# Reading an Interface: A Small Binder on a Helix and a Strand Edge

## The helix and the open strand

The surface to be covered has two parts: one face of a helix, lined with small and greasy side chains, and the exposed edge of a strand beside it. Loops at the rim add a few charged and polar groups. The target is a DUF6275 family protein from Veillonella caviae, and the binder is a 65-residue miniprotein. Structures and binding effects here are all computed, not measured, so experiments might disagree.

The target sequence: MTNQAGLIAQVESIAKNVYISELGYAVTDVTPDNLYLVWFSKTLQNWKALVSGKNVGEYLEITHNGDKGETYIDVYLKRMNVVIKDGEDYASLEG

The starting binder, our first parent sequence: MEIIKLAAFLRDFYKTGEQPKEFEVDSMKEAKEKAKEVKEKEGKKYPYLFIVEKDGDSETYHAFR

Predicted starting complex, target first:
Amino acid sequence: MTNQAGLIAQVESIAKNVYISELGYAVTDVTPDNLYLVWFSKTLQNWKALVSGKNVGEYLEITHNGDKGETYIDVYLKRMNVVIKDGEDYASLEG
Amino acid sequence: MEIIKLAAFLRDFYKTGEQPKEFEVDSMKEAKEKAKEVKEKEGKKYPYLFIVEKDGDSETYHAFR
């Protein structure tokens, strides 16, 4: 049994609670189909994850310090999304 | 640093805690090919695909979408 599956499930639960309780999203905006884990990394007793979702405006960076038994959630606003295809120049946003 | 597996999680794994289906792979190329295959054939059952990288005591799960 991999310990990481349980931790990833915990990450999902933490993310849902933050989005609903701190950021005011409806439960229907933060279902498993609407949220996604971008990456999860664990080194010994410490782990970190990046979460976002289709219907949310924030990334959540969740960091667990296993030495202290503490979990930190950094909330990052998605200000802009720009798409640059391979072989195309990045368009200037200012003149 | 090395790619070691593709992990495919069931749709309800967040509730059930069931272990992912794992496929051993030896490279990012092989991982992406297997992930594409699983997504095409079983993506409805296993919507959460991760390419897993190991570096000593560290494991990192990278989402494949």

On the target, Ala5, Ile8, Ala9 and Glu12 lie on the helix, and Tyr36 to Thr43 form the strand. In the starting model, the binder's last strand lies along that edge: its Glu59, Tyr61 and Ala63 pair backbone to backbone with target Lys42, Phe40 and Val38. The numbers rise on one chain as they fall on the other, so the strands are antiparallel. Binder Phe9 and Phe13 cover the helix, Phe50 sits on target Leu37, and Arg11 forms a salt bridge with target Asp33.

## Around Pro32 and along the strand edge

The first variant has four changes: L6V in the first strand, P20V in a loop, Y48R in the third strand and A63G in the last strand. The L6V, P20V, Y48R and A63G form of the binder is predicted to grip the target more tightly. Tyr48 only brushes target Pro32 and Asp33, whereas Arg48 packs against Pro32 and Glu12, forms a salt bridge with Glu12, and hydrogen-bonds through its side chain to the backbone of Pro32 and Leu35. Gly63 keeps the backbone pairing with target Val38 but gives up alanine's packing there. Positions 6 and 20 change little at the interface. The new charge pairing probably helps, though four changes share the credit. All four enter the parent sequence.

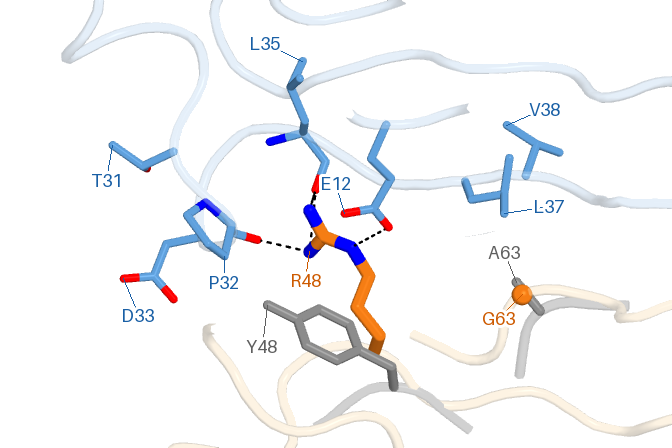
Y48R and A63G near target Glu12, Pro32, Asp33, Leu35 and Val38, with the old side chains in gray, the new ones in orange and the target's residues in blue. In every panel, a dashed line is a polar contact in that particular model; the description keeps to bonds found in a majority of the models.

The next variant combines D57Y, in a loop, with Y61T, in the last strand. Were the binder to take on D57Y and Y61T, the predicted result would be a severe loss of binding. In the parent, Asp57 packs on target Leu44, while Tyr61 covers Gln4, Ile8 and Phe40 and pairs with Phe40 through its backbone. The model cannot place the variant reliably, so its new contacts can't be read. Threonine is probably too small to fill tyrosine's place, but D57Y may share the blame. The parent sequence stands.

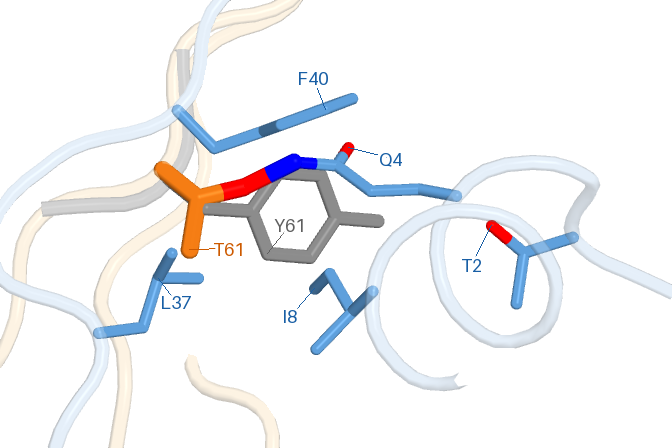
Y61T beside target Gln4, Ile8 and Phe40.

Now Y14P, in a loop, comes with T60V, in the last strand. Put simply, Y14P with T60V is predicted to make this binder stick to the target more tightly. The direct contacts do not show why. Tyr14 packs on target Ala9, and Pro14 has no lasting contact; Thr60 hydrogen-bonds to target Ser41, and Val60 only grazes Ser41 and Phe40. Arg48 also loses its hydrogen bonds to the target backbone. Elsewhere, binder Gln19 settles on target Ala5, Val20 on Asn3, and Asp57 gains a backbone pairing with Leu44. These gains may offset the losses. Both changes are kept.

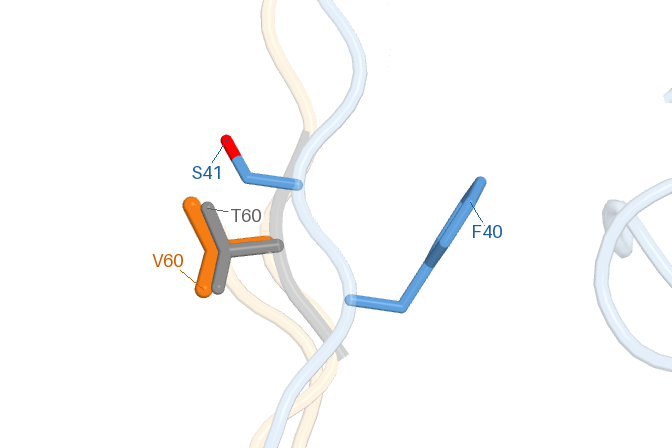
T60V beside target Phe40 and Ser41.

## The Pro32 corner, the Tyr36 end and the helix face

Two loop positions change next, P47F and R65H. The P47F and R65H form of the binder is predicted to grip the target less tightly. Phe47 still packs on target Pro32 and adds Glu12. His65 still lies on target Tyr36 but loses the hydrogen bond that Arg65 makes there. Arg48 regains its bonds to the backbone of Pro32 and Leu35, while Arg11, Gln19 and Val20 lose packing. The missing bond to Tyr36 is a likely part of the cost, though P47F cannot be cleared. Neither change is kept.

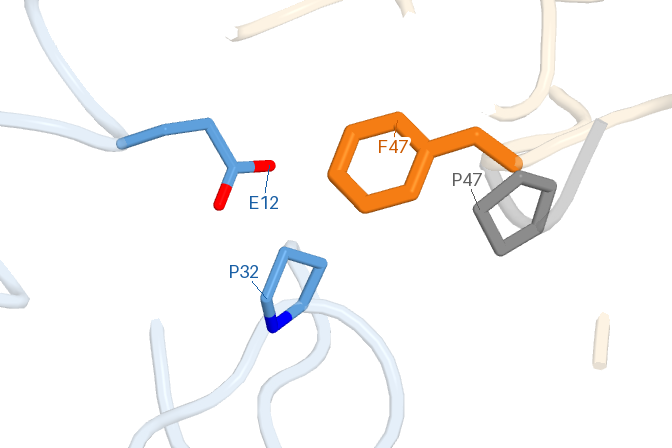
P47F beside target Glu12 and Pro32.

F9K, in the first strand, and F50L, in the third, both alter phenylalanines. Were the binder to take on F9K and F50L, the predicted result would be a severe loss of binding. Phe9 packs on target Ala5 and Ile8, and Phe50 on Ile8 and Leu37. No dependable arrangement emerges for the variant. Lysine's charge is a poor match for the greasy patch under Phe9, a plausible reason for at least part of the loss. The parent sequence is unchanged.

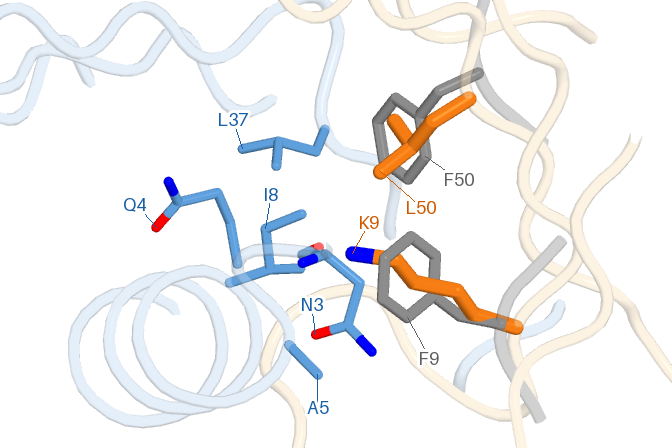
F9K and F50L near target Ala5, Ile8 and Leu37, with the variant laid onto the earlier design's pose.

## The Thr43 and Trp39 stretch of the strand

Next come L10P, in a loop, and S58T, in the last strand. Put simply, L10P with S58T is predicted to make this binder stick to the target much more tightly. The contacts do not account for so large an effect. Neither Leu10 nor Pro10 holds onto the target, and Thr58 keeps serine's hydrogen bond to target Thr43. Phe13 gains packing on target Ala5, but Gln19, Val20 and Arg48 each lose some packing. Both changes join the parent sequence, with the credit undivided.

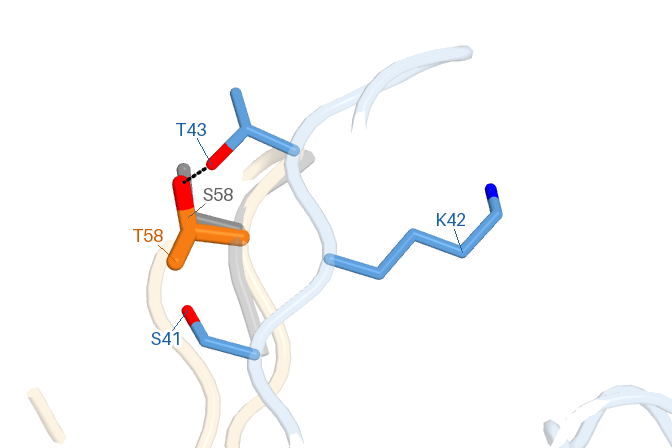
S58T beside target Ser41, Lys42 and Thr43.

The next pair is G17A, in a loop, and H62T, in the last strand. The G17A and H62T form of the binder is predicted to grip the target far less tightly. Ala17 now grazes target Met1, and Thr62 packs on Trp39, where His62 only skims Val38 and Trp39. Val60 also reaches Trp39. Meanwhile, Phe13 trades target Ala5 for Glu12, and Pro14 loses Ala9. An aromatic ring usually prefers a small greasy neighbor to a charged one, which may explain some of the loss. Both changes are dropped.

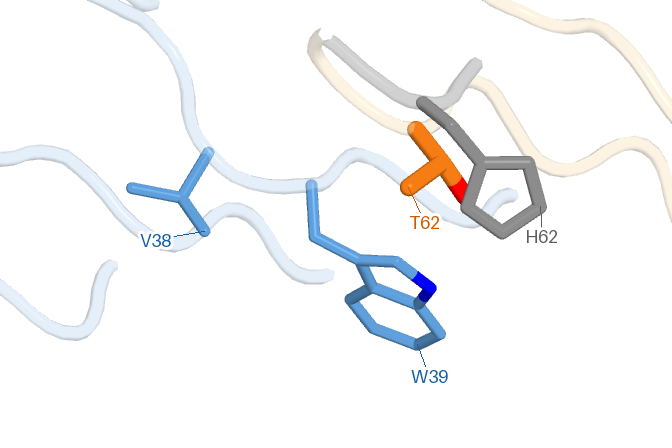
H62T beside target Val38 and Trp39.

H62T returns, now with V60T, two positions away on the same strand. Were the binder to take on V60T and H62T, the predicted result would be essentially no change in binding. Val60 packs on target Ser41; Thr60 packs on Ser41 and Trp39 and adds a hydrogen bond to Ser41. Thr62 touches the strand as lightly as His62 does. Binder Glu22 also gains contact with target Thr2. The added polar bond may be offset by the loss of valine's greasier surface. With no clear gain, the parent sequence stays. This result also makes H62T alone an unlikely cause of the previous drop.

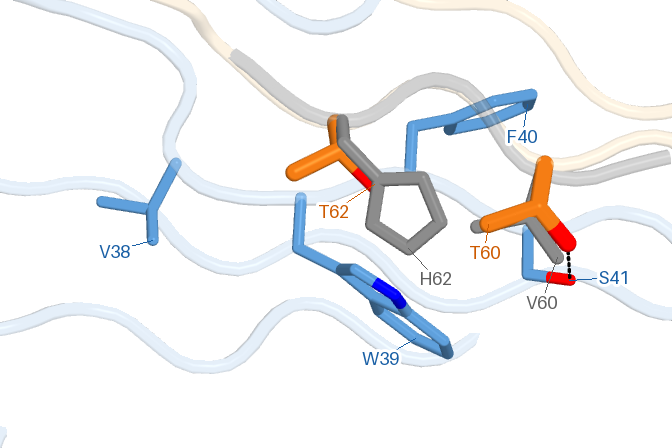
V60T and H62T beside target Val38, Trp39, Phe40 and Ser41.

H62T appears again, this time with V38I in the binder's helix. Put simply, V38I with H62T is predicted to make this binder stick to the target far less tightly. The contacts offer no explanation: binder residue 38 does not touch the target in either form, and Thr62 skims target Val38 and Trp39 just as His62 does. Since H62T is tolerated beside V60T, suspicion falls on V38I, perhaps because the larger side chain disturbs the binder's own packing. The parent sequence remains.

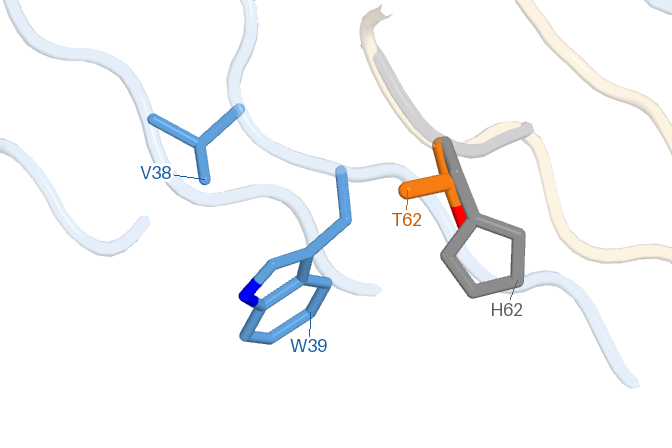
H62T beside target Val38 and Trp39.

## The Leu44 end and the Ala9 face

D57E, in a loop, is now paired with V60Y, in the last strand. The D57E and V60Y form of the binder is predicted to grip the target far less tightly. In the parent, Asp57 packs on target Leu44 and pairs with its backbone, and Val60 packs on Ser41. The variant has no trustworthy placement. Tyrosine is much bulkier than valine and may not fit over Ser41, but D57E could matter as well. Neither is adopted.

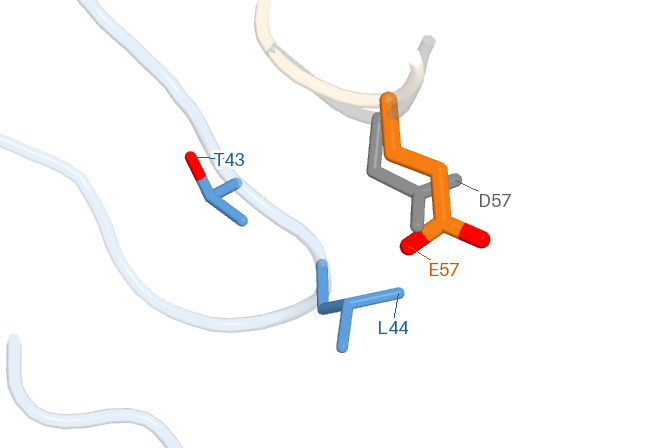
D57E beside target Thr43 and Leu44.

P14I, in a loop, comes with E22F, in the second strand. Were the binder to take on P14I and E22F, the predicted result would be a loss of binding. Ile14 still packs on target Ala9, as Pro14 does. Glu22 grazes target Met1 and Asn3, but Phe22 finds no lasting partner. Arg48 gains packing on Glu12, and Phe13 loses Ala5. A large greasy side chain without a partner is a plausible cost. The parent sequence is kept.

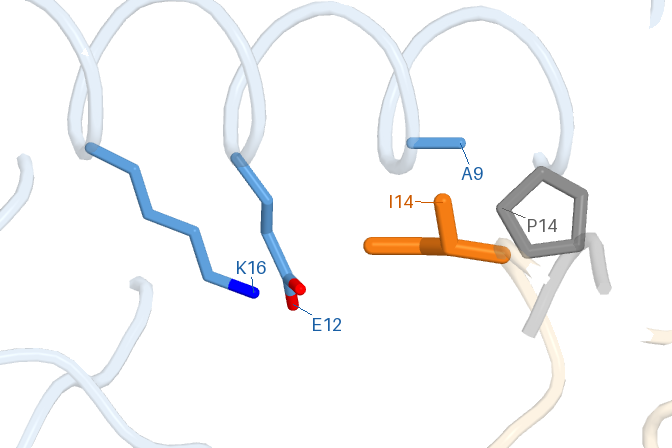
P14I near target Ala9, Glu12 and Lys16.

Position 14 changes again, as P14F, together with G63A in the last strand. Put simply, P14F with G63A is predicted to make this binder stick to the target far less tightly. Phe14 leaves target Ala9 for Glu12, and Phe13 also loses Ala9. Ala63 keeps the backbone pairing with target Val38 and adds packing there. Arg48 gains a bond to the backbone of Pro32, while Arg11 loses its packing on that residue. Swapping a greasy partner for a charged one may hurt, but G63A is equally open to suspicion. Both are dropped.

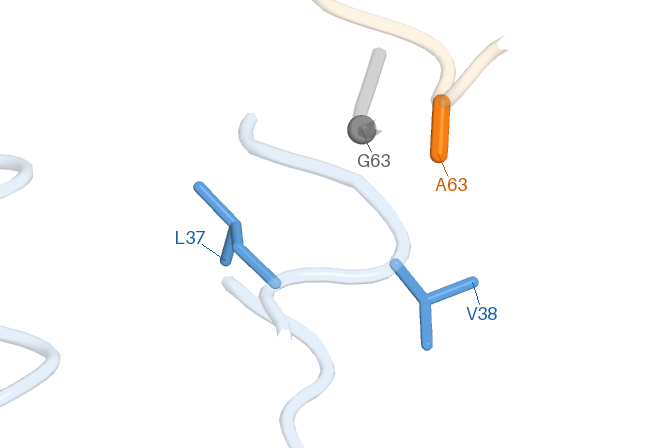
G63A beside target Leu37 and Val38.

## Across both halves of the interface

Four contact residues change together: F9Y in the first strand, R11M in a loop, R48N in the third strand and Y61L in the last. The F9Y, R11M, R48N and Y61L form of the binder is predicted to grip the target far less tightly. The parent has Phe9 on target Ala5 and Ile8, salt bridges from Arg11 to Asp33 and from Arg48 to Glu12, and Tyr61 over Gln4, Ile8 and Phe40. The variant's pose is too uncertain to read. Neither methionine nor asparagine carries a charge, so both salt bridges must go, a likely share of the loss. The parent sequence stands.

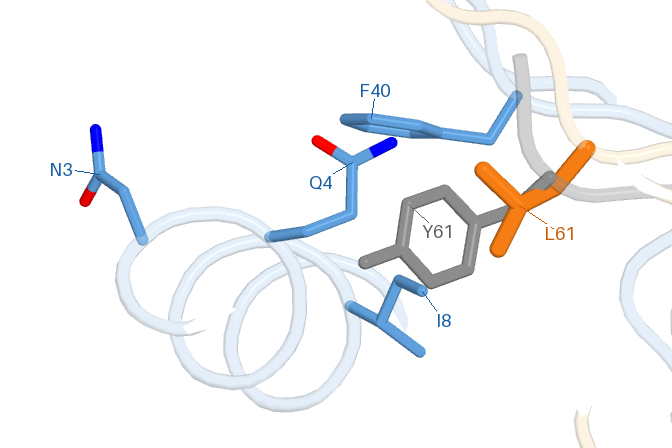
Y61L beside target Gln4, Ile8 and Phe40.

K5R, in the first strand, joins T58S, in the last. Were the binder to take on K5R and T58S, the predicted result would be a loss of binding. Ser58 keeps the hydrogen bond to target Thr43. Arg5 still grazes target Asn3 but no longer Thr2, and Pro47 gains packing on Pro32. These small shifts explain little; the methyl group that serine lacks may matter. Neither change is kept.

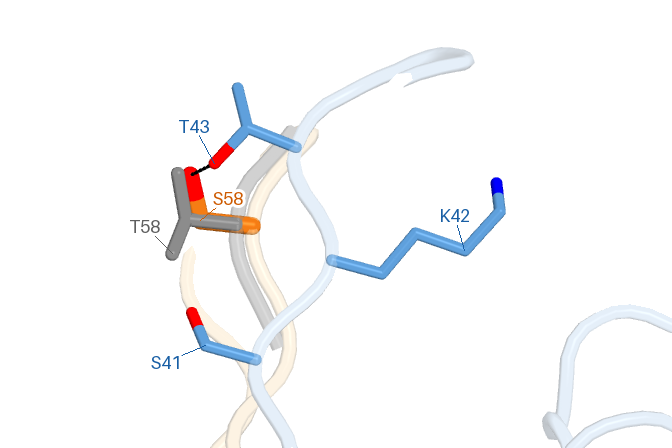
T58S beside target Ser41, Lys42 and Thr43.

G63A returns with E42L, in the binder's helix. Put simply, E42L with G63A is predicted to make this binder stick to the target far less tightly. Residue 42 has no steady contact in either form. Ala63 again keeps its backbone pairing and adds packing on target Val38, while Arg11 loses Pro32. The extra methyl may crowd the spot where the two strands meet, though E42L could also contribute. The parent sequence is unchanged.

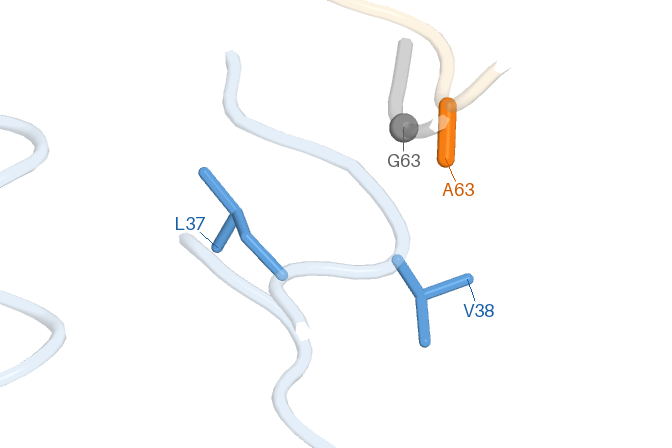
G63A beside target Leu37 and Val38.

K5R also returns, now with F50R in the third strand. The K5R and F50R form of the binder is predicted to grip the target far less tightly. Arg50 still packs on target Leu37 and even gains a salt bridge with Glu12. Arg5, however, loses its light touches, Arg11 its packing on Pro32, and Glu59 its hydrogen bond to Gln4. A charged group beside Leu37 is probably a poor substitute for an aromatic ring, even with a new salt bridge. Both changes are rejected.

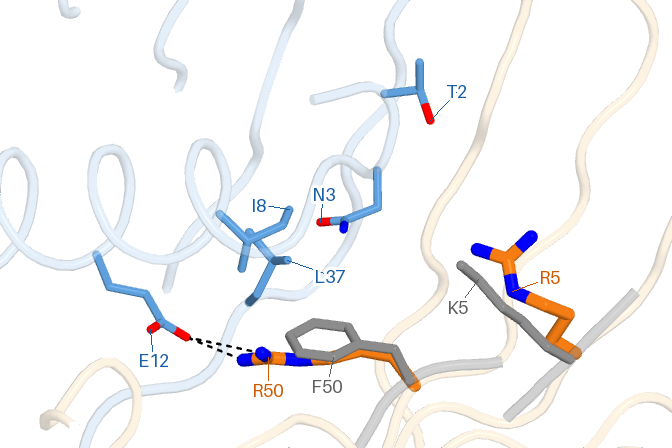
K5R and F50R near target Thr2, Asn3, Ile8, Glu12 and Leu37.

F13Y and R65T both fall in loops. Were the binder to take on F13Y and R65T, the predicted result would be a loss of binding. Tyr13 packs on target Ala5 and Ala9 just as Phe13 does. Thr65 loses both the packing and the hydrogen bond that Arg65 makes with target Tyr36, and Pro14 comes away from Ala9. Threonine is probably too short to replace arginine here. The parent sequence remains as it was.

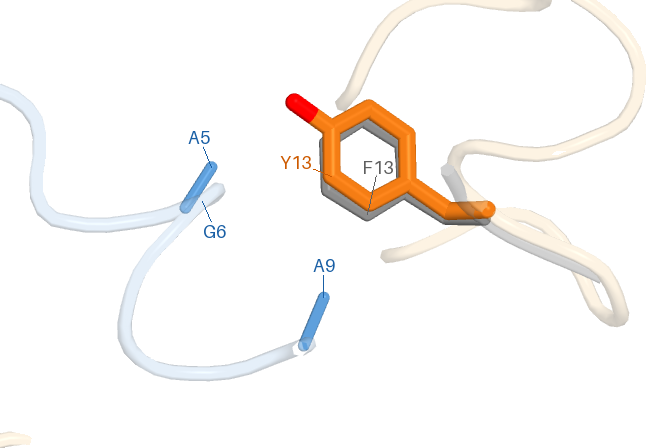
F13Y beside target Ala5, Gly6 and Ala9.

The best design overall is therefore the parent sequence that took on L10P and S58T, on top of the two earlier sets of accepted changes. It is predicted to bind far better than the starting binder.

The best design: MEIIKVAAFPRDFPKTGEQVKEFEVDSMKEAKEKAKEVKEKEGKKYPRLFIVEKDGDTEVYHGFR

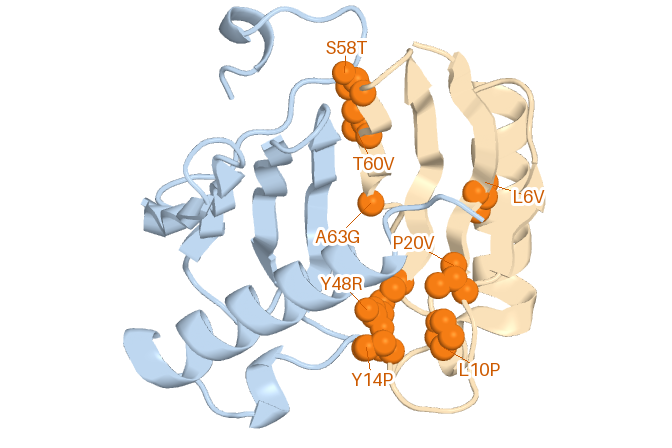
The whole complex, with the target in pale blue, the binder in pale orange and the side chains that differ from the start as orange spheres.

## What this target wants from a binder

The predictions favor aromatic side chains over the helix and its junction with the strand: phenylalanine at 9, 13 and 50, and tyrosine at 61. Every replacement tried there comes out worse, though always alongside another change.

At the rim, they favor arginine at 11 and 48, facing target Asp33 and Glu12, and at 65, facing Tyr36. Two different replacements at 65 both accompany weaker predicted binding.

Along the strand edge, backbone pairing does much of the work, so side chains should not crowd it. Glycine suits 63: it arrives in an improved set, and both returns to alanine accompany large losses. Threonine looks better than serine at 58, and aspartate is the safer choice at 57. Position 60 accepts valine or threonine, while tyrosine there belongs to a failed pair. Proline is the best choice seen at 14.

What to avoid, then, is charge on the greasy patches, bulk against the strand edge, and large greasy groups with no partner. Positions away from the target deserve care too: L10P belongs to the largest predicted gain and V38I to a large predicted loss, and the contacts explain neither.